The target is the HAD family phosphatase from a Chloroflexota bacterium.

Target sequence: MWAWCWIARFGKLGIPAARVQTFLDDPLHEAFERNALSDQEFLARGLAMTGFDGAPAEFKKYWNEIFTPLAANIELARQLAARFPLYVISNTNPWHMEYLEAEYAWLQIFRERFYSPALGLRKPDARIFEIALARAQVAPQDALFLDDRLENIHGAQAVGMQTLHVPTPQRVTIELEKLVERTREAP

Starting nanobody (VHH) binder, numbered sequentially along the chain: QVQLQESGGGLVQPGGSLRLSCAASGRIFSIEIVSWFRQAPGKEREFVATALWSTGRAFYADSVQGRFTVSRDNAKNTVYLQMNSLKPEDTAVYYCAIDVRSRSGPYRLYWGQGTQVTVSS

All structures and outcomes described here are computed predictions, and none rests on a binding measurement.

## Candidate 1: R108K

The R108K mutation has no appreciable predicted effect on complex formation with the target. Binder Arg108, in CDR3, has no stable partner, whereas lysine forms a salt bridge with Glu98 on a target helix. The new pair may gain little more than it costs to shed water and immobilize a flexible side chain. The starting design remains the template on which further mutations are made.

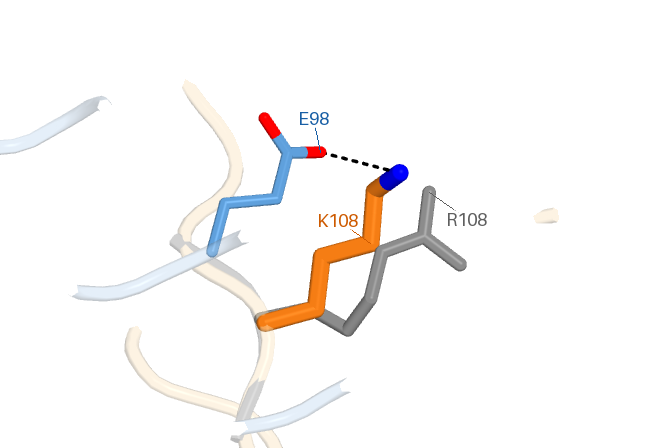
R108K beside target Glu98, with the old side chain in gray, the new one in orange and target residues in blue. Throughout, dashed lines are the polar contacts of just the one model drawn; some don't hold up in repeat predictions, and the text doesn't count them.

## Candidate 2: F59R

The F59R variant is predicted to bind less strongly than the template. Binder Phe59, in CDR2, lies against target Glu130 and Ile131, and with arginine the complex cannot be modelled reliably. Although Glu130 offers an opposite charge, this helical surface seems better served by a ring that covers nonpolar atoms. Phe59 is kept.

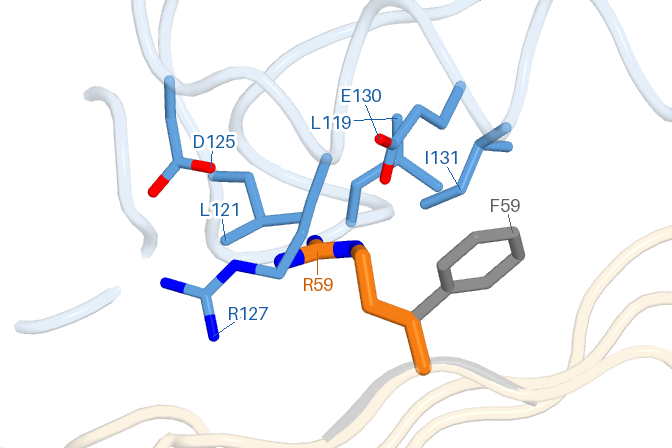
F59R overlaid on the template pose, with target Leu119, Leu121, Asp125, Arg127, Glu130 and Ile131.

## Candidate 3: S54L

Should the binder carry S54L, its affinity for the target is expected to fall. The CDR2 residue Ser54 hydrogen-bonds to target Arg135, and the leucine variant has no dependable binding geometry. Leucine cannot accept a hydrogen bond, so the likely cost is the loss of a polar partner for the arginine. The mutation is discarded.

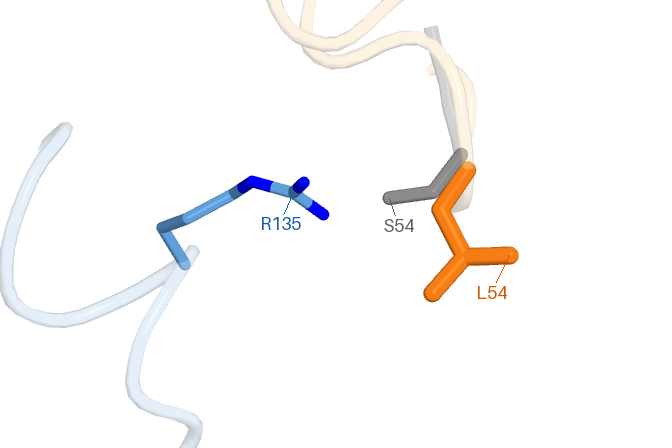
S54L beside target Arg135.

## Candidate 4: S35Q and D99I

For S35Q together with D99I, the predicted consequence is a loss in complex formation. In the template, Ser35 of CDR1 hydrogen-bonds to the backbone of target Ala118, while Asp99 of CDR3 only grazes target Met97 and Ala118. The double mutant's placement on the target is uncertain. Glutamine may be too long for the serine's site, or the branched isoleucine may fit poorly, but the two effects cannot be separated. Neither mutation is retained.

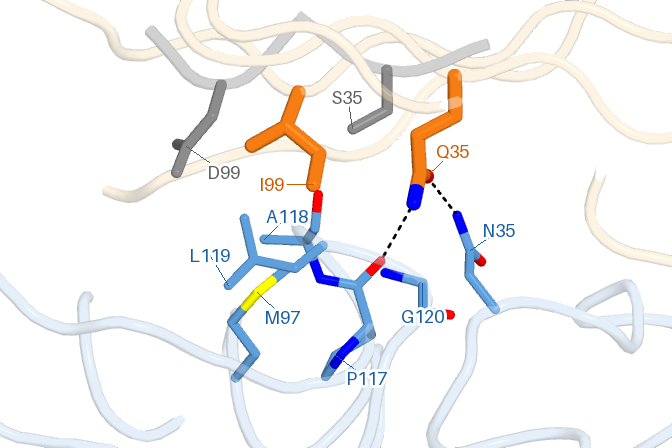
S35Q and D99I, with target Asn35, Met97, Pro117, Ala118, Leu119 and Gly120.

## Candidate 5: R101T

The R101T variant is modelled to bind about as strongly as the template. Binder Arg101, in CDR3, hydrogen-bonds to the backbone of target Arg111 but also sits near the like charge of target Arg113. Threonine makes no lasting contact, so an attraction and a repulsion disappear together and may cancel.

Elsewhere, binder Tyr107 shifts its packing from target Arg113 to Met97 and Ala118, and binder Ser35 loses its hydrogen bond. The template is unchanged.

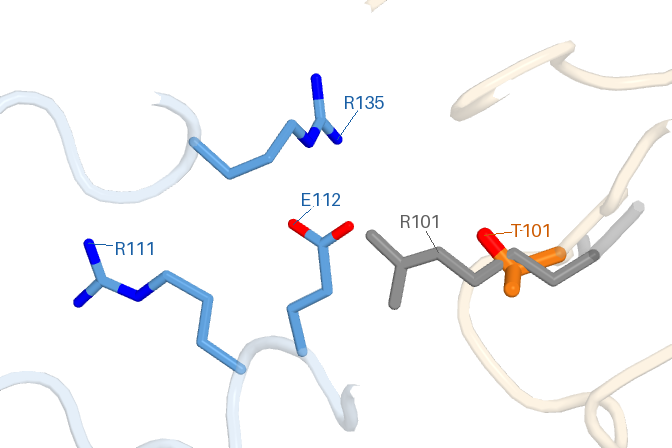
R101T, with target Arg111, Glu112 and Arg135.

## Candidate 6: T50F

With T50F in the binder, computed affinity falls. Thr50, in CDR2, both hydrogen-bonds to the backbone of target Leu119 and packs against target Ile131. Phenylalanine yields no convincing model of the complex. Its ring would suit the nonpolar neighbors chemically, but it lacks the hydroxyl and is probably too large for the space. Thr50 stays.

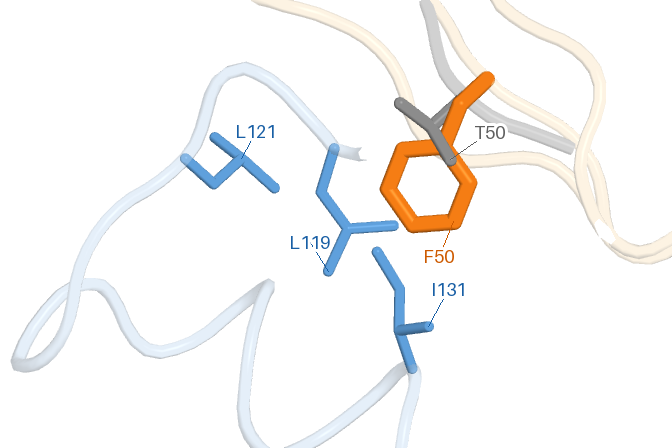
T50F overlaid on the template pose, with target Leu119, Leu121 and Ile131.

## Candidate 7: E32K and L52R

Combining E32K and L52R is predicted to impair complex formation. Binder Glu32, in CDR1, forms a salt bridge with target Arg135 while lying near the like-charged target Glu112. Binder Leu52, in CDR2, rests on target Ala134 and Arg135.

No reliable arrangement emerges for the variant. Two new positive charges near Arg135 could repel it, and the leucine's nonpolar packing could also be missed, but this pair alone does not show which mutation matters. Both are discarded.

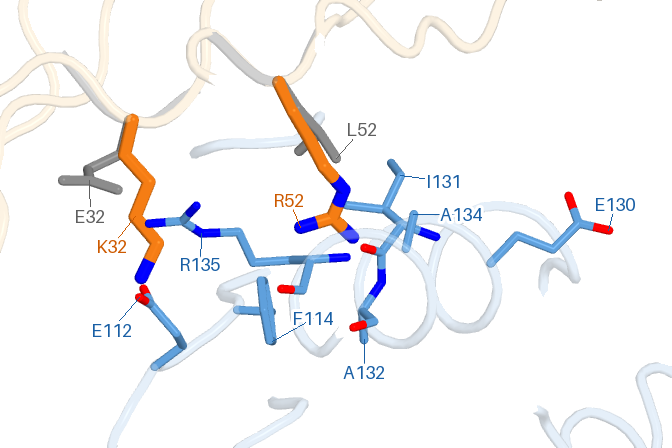
E32K and L52R overlaid on the template pose, with target Glu112, Phe114, Glu130, Ile131, Ala132, Ala134 and Arg135.

## Candidate 8: T50D

The T50D variant is expected to bind more weakly. The contacts of binder Thr50 with target Leu119 and Ile131 give way to a poorly defined complex. Aspartate is close to threonine in size, but it would place a charge beside nonpolar side chains and cannot normally donate a hydrogen bond. Taken with T50F, this suggests that the site needs a residue that is both small and neutral. Threonine is again kept.

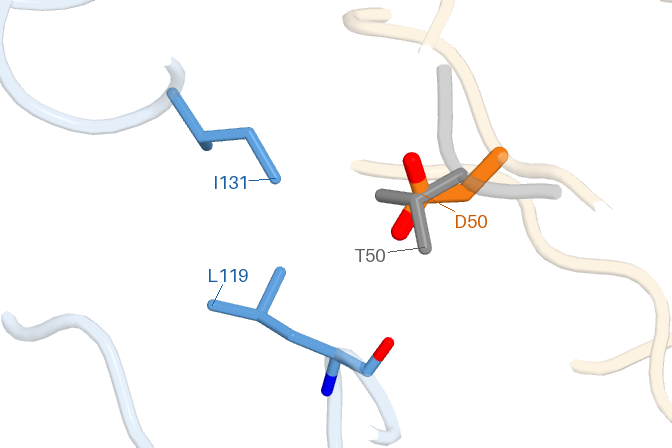
T50D overlaid on the template pose, with target Leu119 and Ile131.

## Candidate 9: S35N

If the binder carries S35N, its predicted affinity drops. Serine reaches the backbone of target Ala118, whereas the asparagine variant cannot be placed with confidence. An amide can also form hydrogen bonds, and R101T lost this bond without evident cost, so crowding is the more plausible explanation. The same could apply to the glutamine in candidate 4. Ser35 is retained.

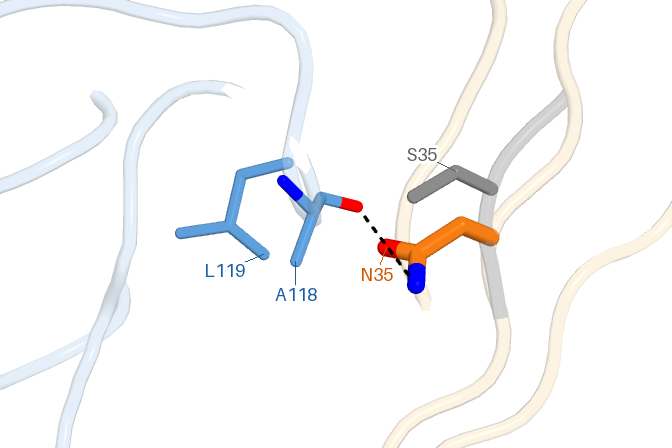
S35N, with target Ala118 and Leu119.

## Candidate 10: S54D

The predicted consequence of S54D is a gain in complex formation. The hydrogen bond from binder Ser54 to target Arg135 becomes a salt bridge. Across leucine, serine and aspartate, the outcomes follow how well each side chain complements a positive charge, which supports an electrostatic explanation.

Other contacts adjust as well. Binder Ile33 now touches target Arg135, binder Tyr107 trades target Arg113 for Met97, and binder Asp99 approaches the like charge of target Glu112. Binder Ser35 and Arg101 lose their hydrogen bonds to the target backbone. The S54D design becomes the template.

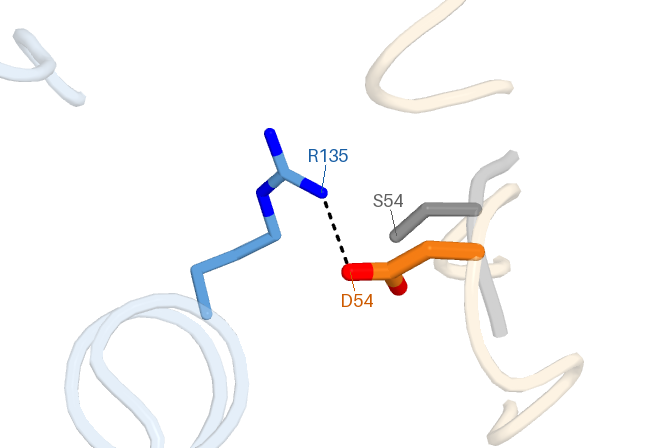
S54D beside target Arg135.

## Candidate 11: I33G

The I33G variant is predicted to bind far less strongly than the new template. Binder Ile33, in CDR1, packs against target Phe114, Leu119 and Arg135, and without its side chain no credible complex is obtained. Glycine probably leaves a cavity over this largely hydrophobic patch and may also loosen the loop. Ile33 is kept.

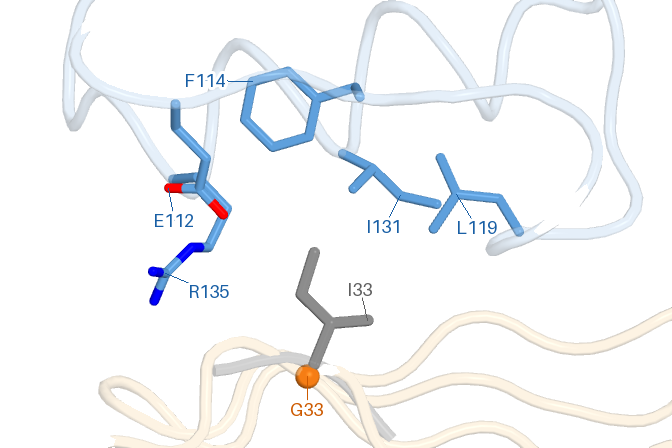
I33G overlaid on the template pose, with target Glu112, Phe114, Leu119, Ile131 and Arg135.

## Candidate 12: E32K

Should the binder carry E32K alone, its affinity is expected to hold roughly steady. Lysine gives up the packing and salt bridge that Glu32 makes with target Arg135 and sets a like charge nearby. In possible compensation, neither position 32 nor binder Asp99 now faces a like charge at target Glu112, and binder Tyr107 regains target Arg113.

This tolerance points to L52R as the likelier liability in candidate 7, although that template lacked Asp54 and L52R is not tested alone. E32K is not carried forward.

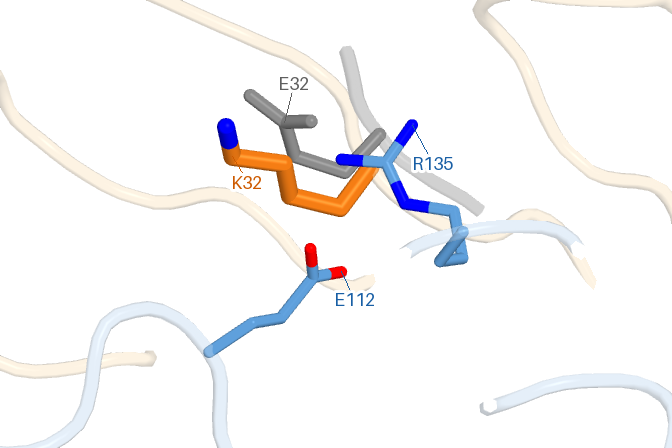
E32K, with target Glu112 and Arg135.

## Candidate 13: P106I

For P106I, the prediction is a large gain in complex formation. Proline and isoleucine at this CDR3 position both pack against target Glu101, so the local contacts do not explain the size of the effect. Isoleucine may cover the helix better, or removing the proline ring may let the loop settle differently.

Beyond the mutated site, binder Ser35 recovers its bond to target Ala118, and framework Phe37 reaches target Asn35. Binder Glu32 and Ile33 stop packing on target Arg135, though Glu32 gains a hydrogen bond to it through its own backbone. Binder Asp99 is no longer close to target Glu112. The template now carries S54D and P106I.

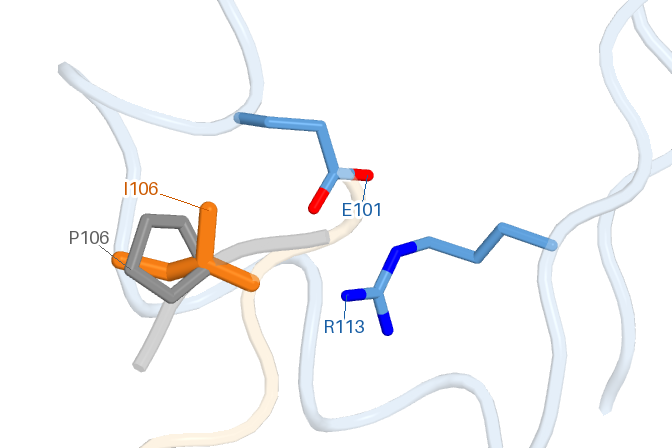
P106I, with target Glu101 and Arg113.

## Candidate 14: D99L and Y107L

The D99L/Y107L variant is modelled to bind more strongly. Both CDR3 positions keep their partners. Binder Leu99 packs against target Ala118, as the aspartate did. Binder Leu107 preserves the tyrosine's packing on target Glu101 and Arg113, along with its backbone hydrogen bond to Glu101.

Binder Arg101 regains its bond to the target Arg111 backbone and forms a salt bridge with target Glu112, although it again lies near Arg113. The backbone bond from binder Glu32 to target Arg135 is lost, as is a contact between binder Phe59 and target Arg127.

Leucine plausibly suits the methyl group of Ala118 better than a carboxylate does, and position 107 appears not to need an aromatic ring. Neither mutation can be credited separately, and both enter the template.

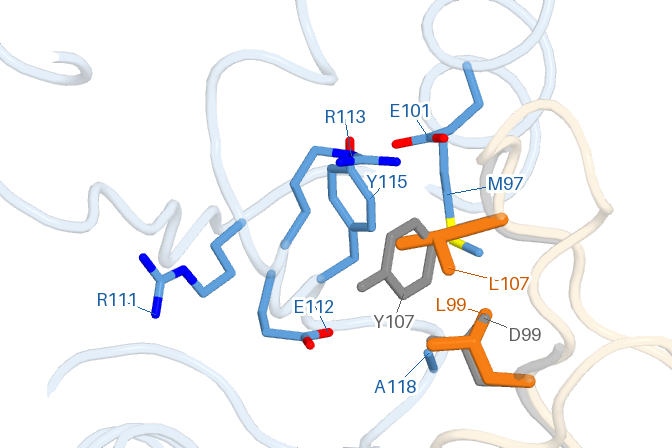
D99L and Y107L, with target Met97, Glu101, Arg111, Glu112, Arg113, Tyr115 and Ala118.

## Candidate 15: S35G and G105L

With S35G and G105L in the binder, predicted affinity falls sharply. Glycine at binder position 35 loses the hydrogen bond to target Ala118 and makes no consistent contact, and binder Phe37 no longer reaches target Asn35. In CDR3, Leu105 keeps the backbone hydrogen bond that Gly105 makes to target Arg113 and adds packing against target Gln108.

These modest changes do not readily account for so large a loss. Removing the serine may leave a gap, or leucine may strain a loop shape that requires glycine. The cause is unresolved, and neither mutation is adopted.

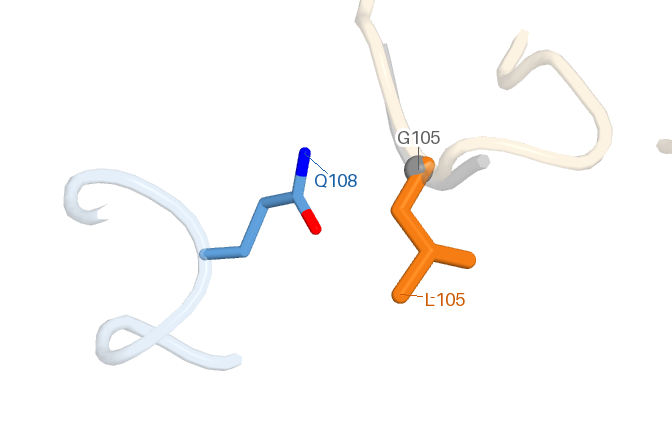
G105L beside target Gln108.

## Resulting design

The best design overall is candidate 14, which carries S54D, D99L, P106I and Y107L. It is predicted to bind far more strongly than the starting nanobody, and its interface is modelled with confidence.

Sequence: QVQLQESGGGLVQPGGSLRLSCAASGRIFSIEIVSWFRQAPGKEREFVATALWDTGRAFYADSVQGRFTVSRDNAKNTVYLQMNSLKPEDTAVYYCAILVRSRSGILRLYWGQGTQVTVSS

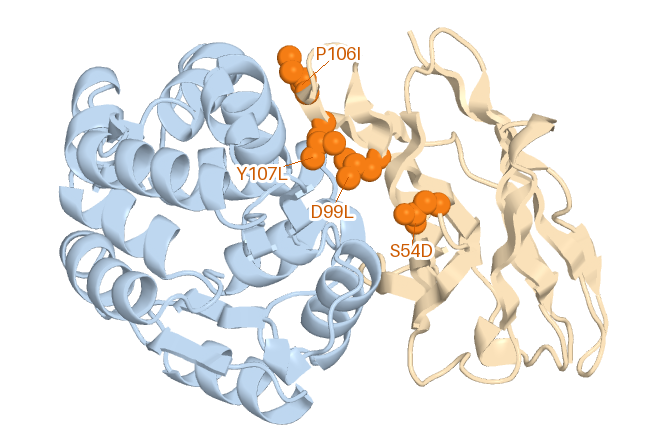
The whole final complex, with the target in pale blue, the binder in pale orange and side chains that differ from the start as orange spheres.

## What the predictions favor

The predictions favor nonpolar packing interspersed with small hydrogen-bonding side chains. Binder Ile33 covers target Phe114 and Leu119, binder Phe59 covers target Glu130 and Ile131, and binder Leu52 rests on target Ala134 and Arg135. Binder Ser35 and Thr50 reach the target backbone at Ala118 and Leu119, where space appears limited. Target Arg135 prefers an acidic partner at binder position 54.

In CDR3, aliphatic side chains are favored: isoleucine at 106 against target Glu101, and leucines at 99 and 107, which are supported only as a pair. Framework residues Phe37, Glu44, Arg45, Phe47 and Trp111 contact target Arg34 to Ala36, Gly120 and Leu121, while framework Tyr60 and Asp62 engage target Arg127. These framework positions are not varied, so their preferences are unknown.

The changes to avoid in the binder are removal of the Ile33 side chain, a larger residue at 35, bulk or negative charge at 50, leucine at 54 and arginine at 59. The E32K/L52R and S35G/G105L combinations are also disfavored. The mutations tested singly at 32, 101 and 108 make little predicted difference, even where a salt bridge is made or broken.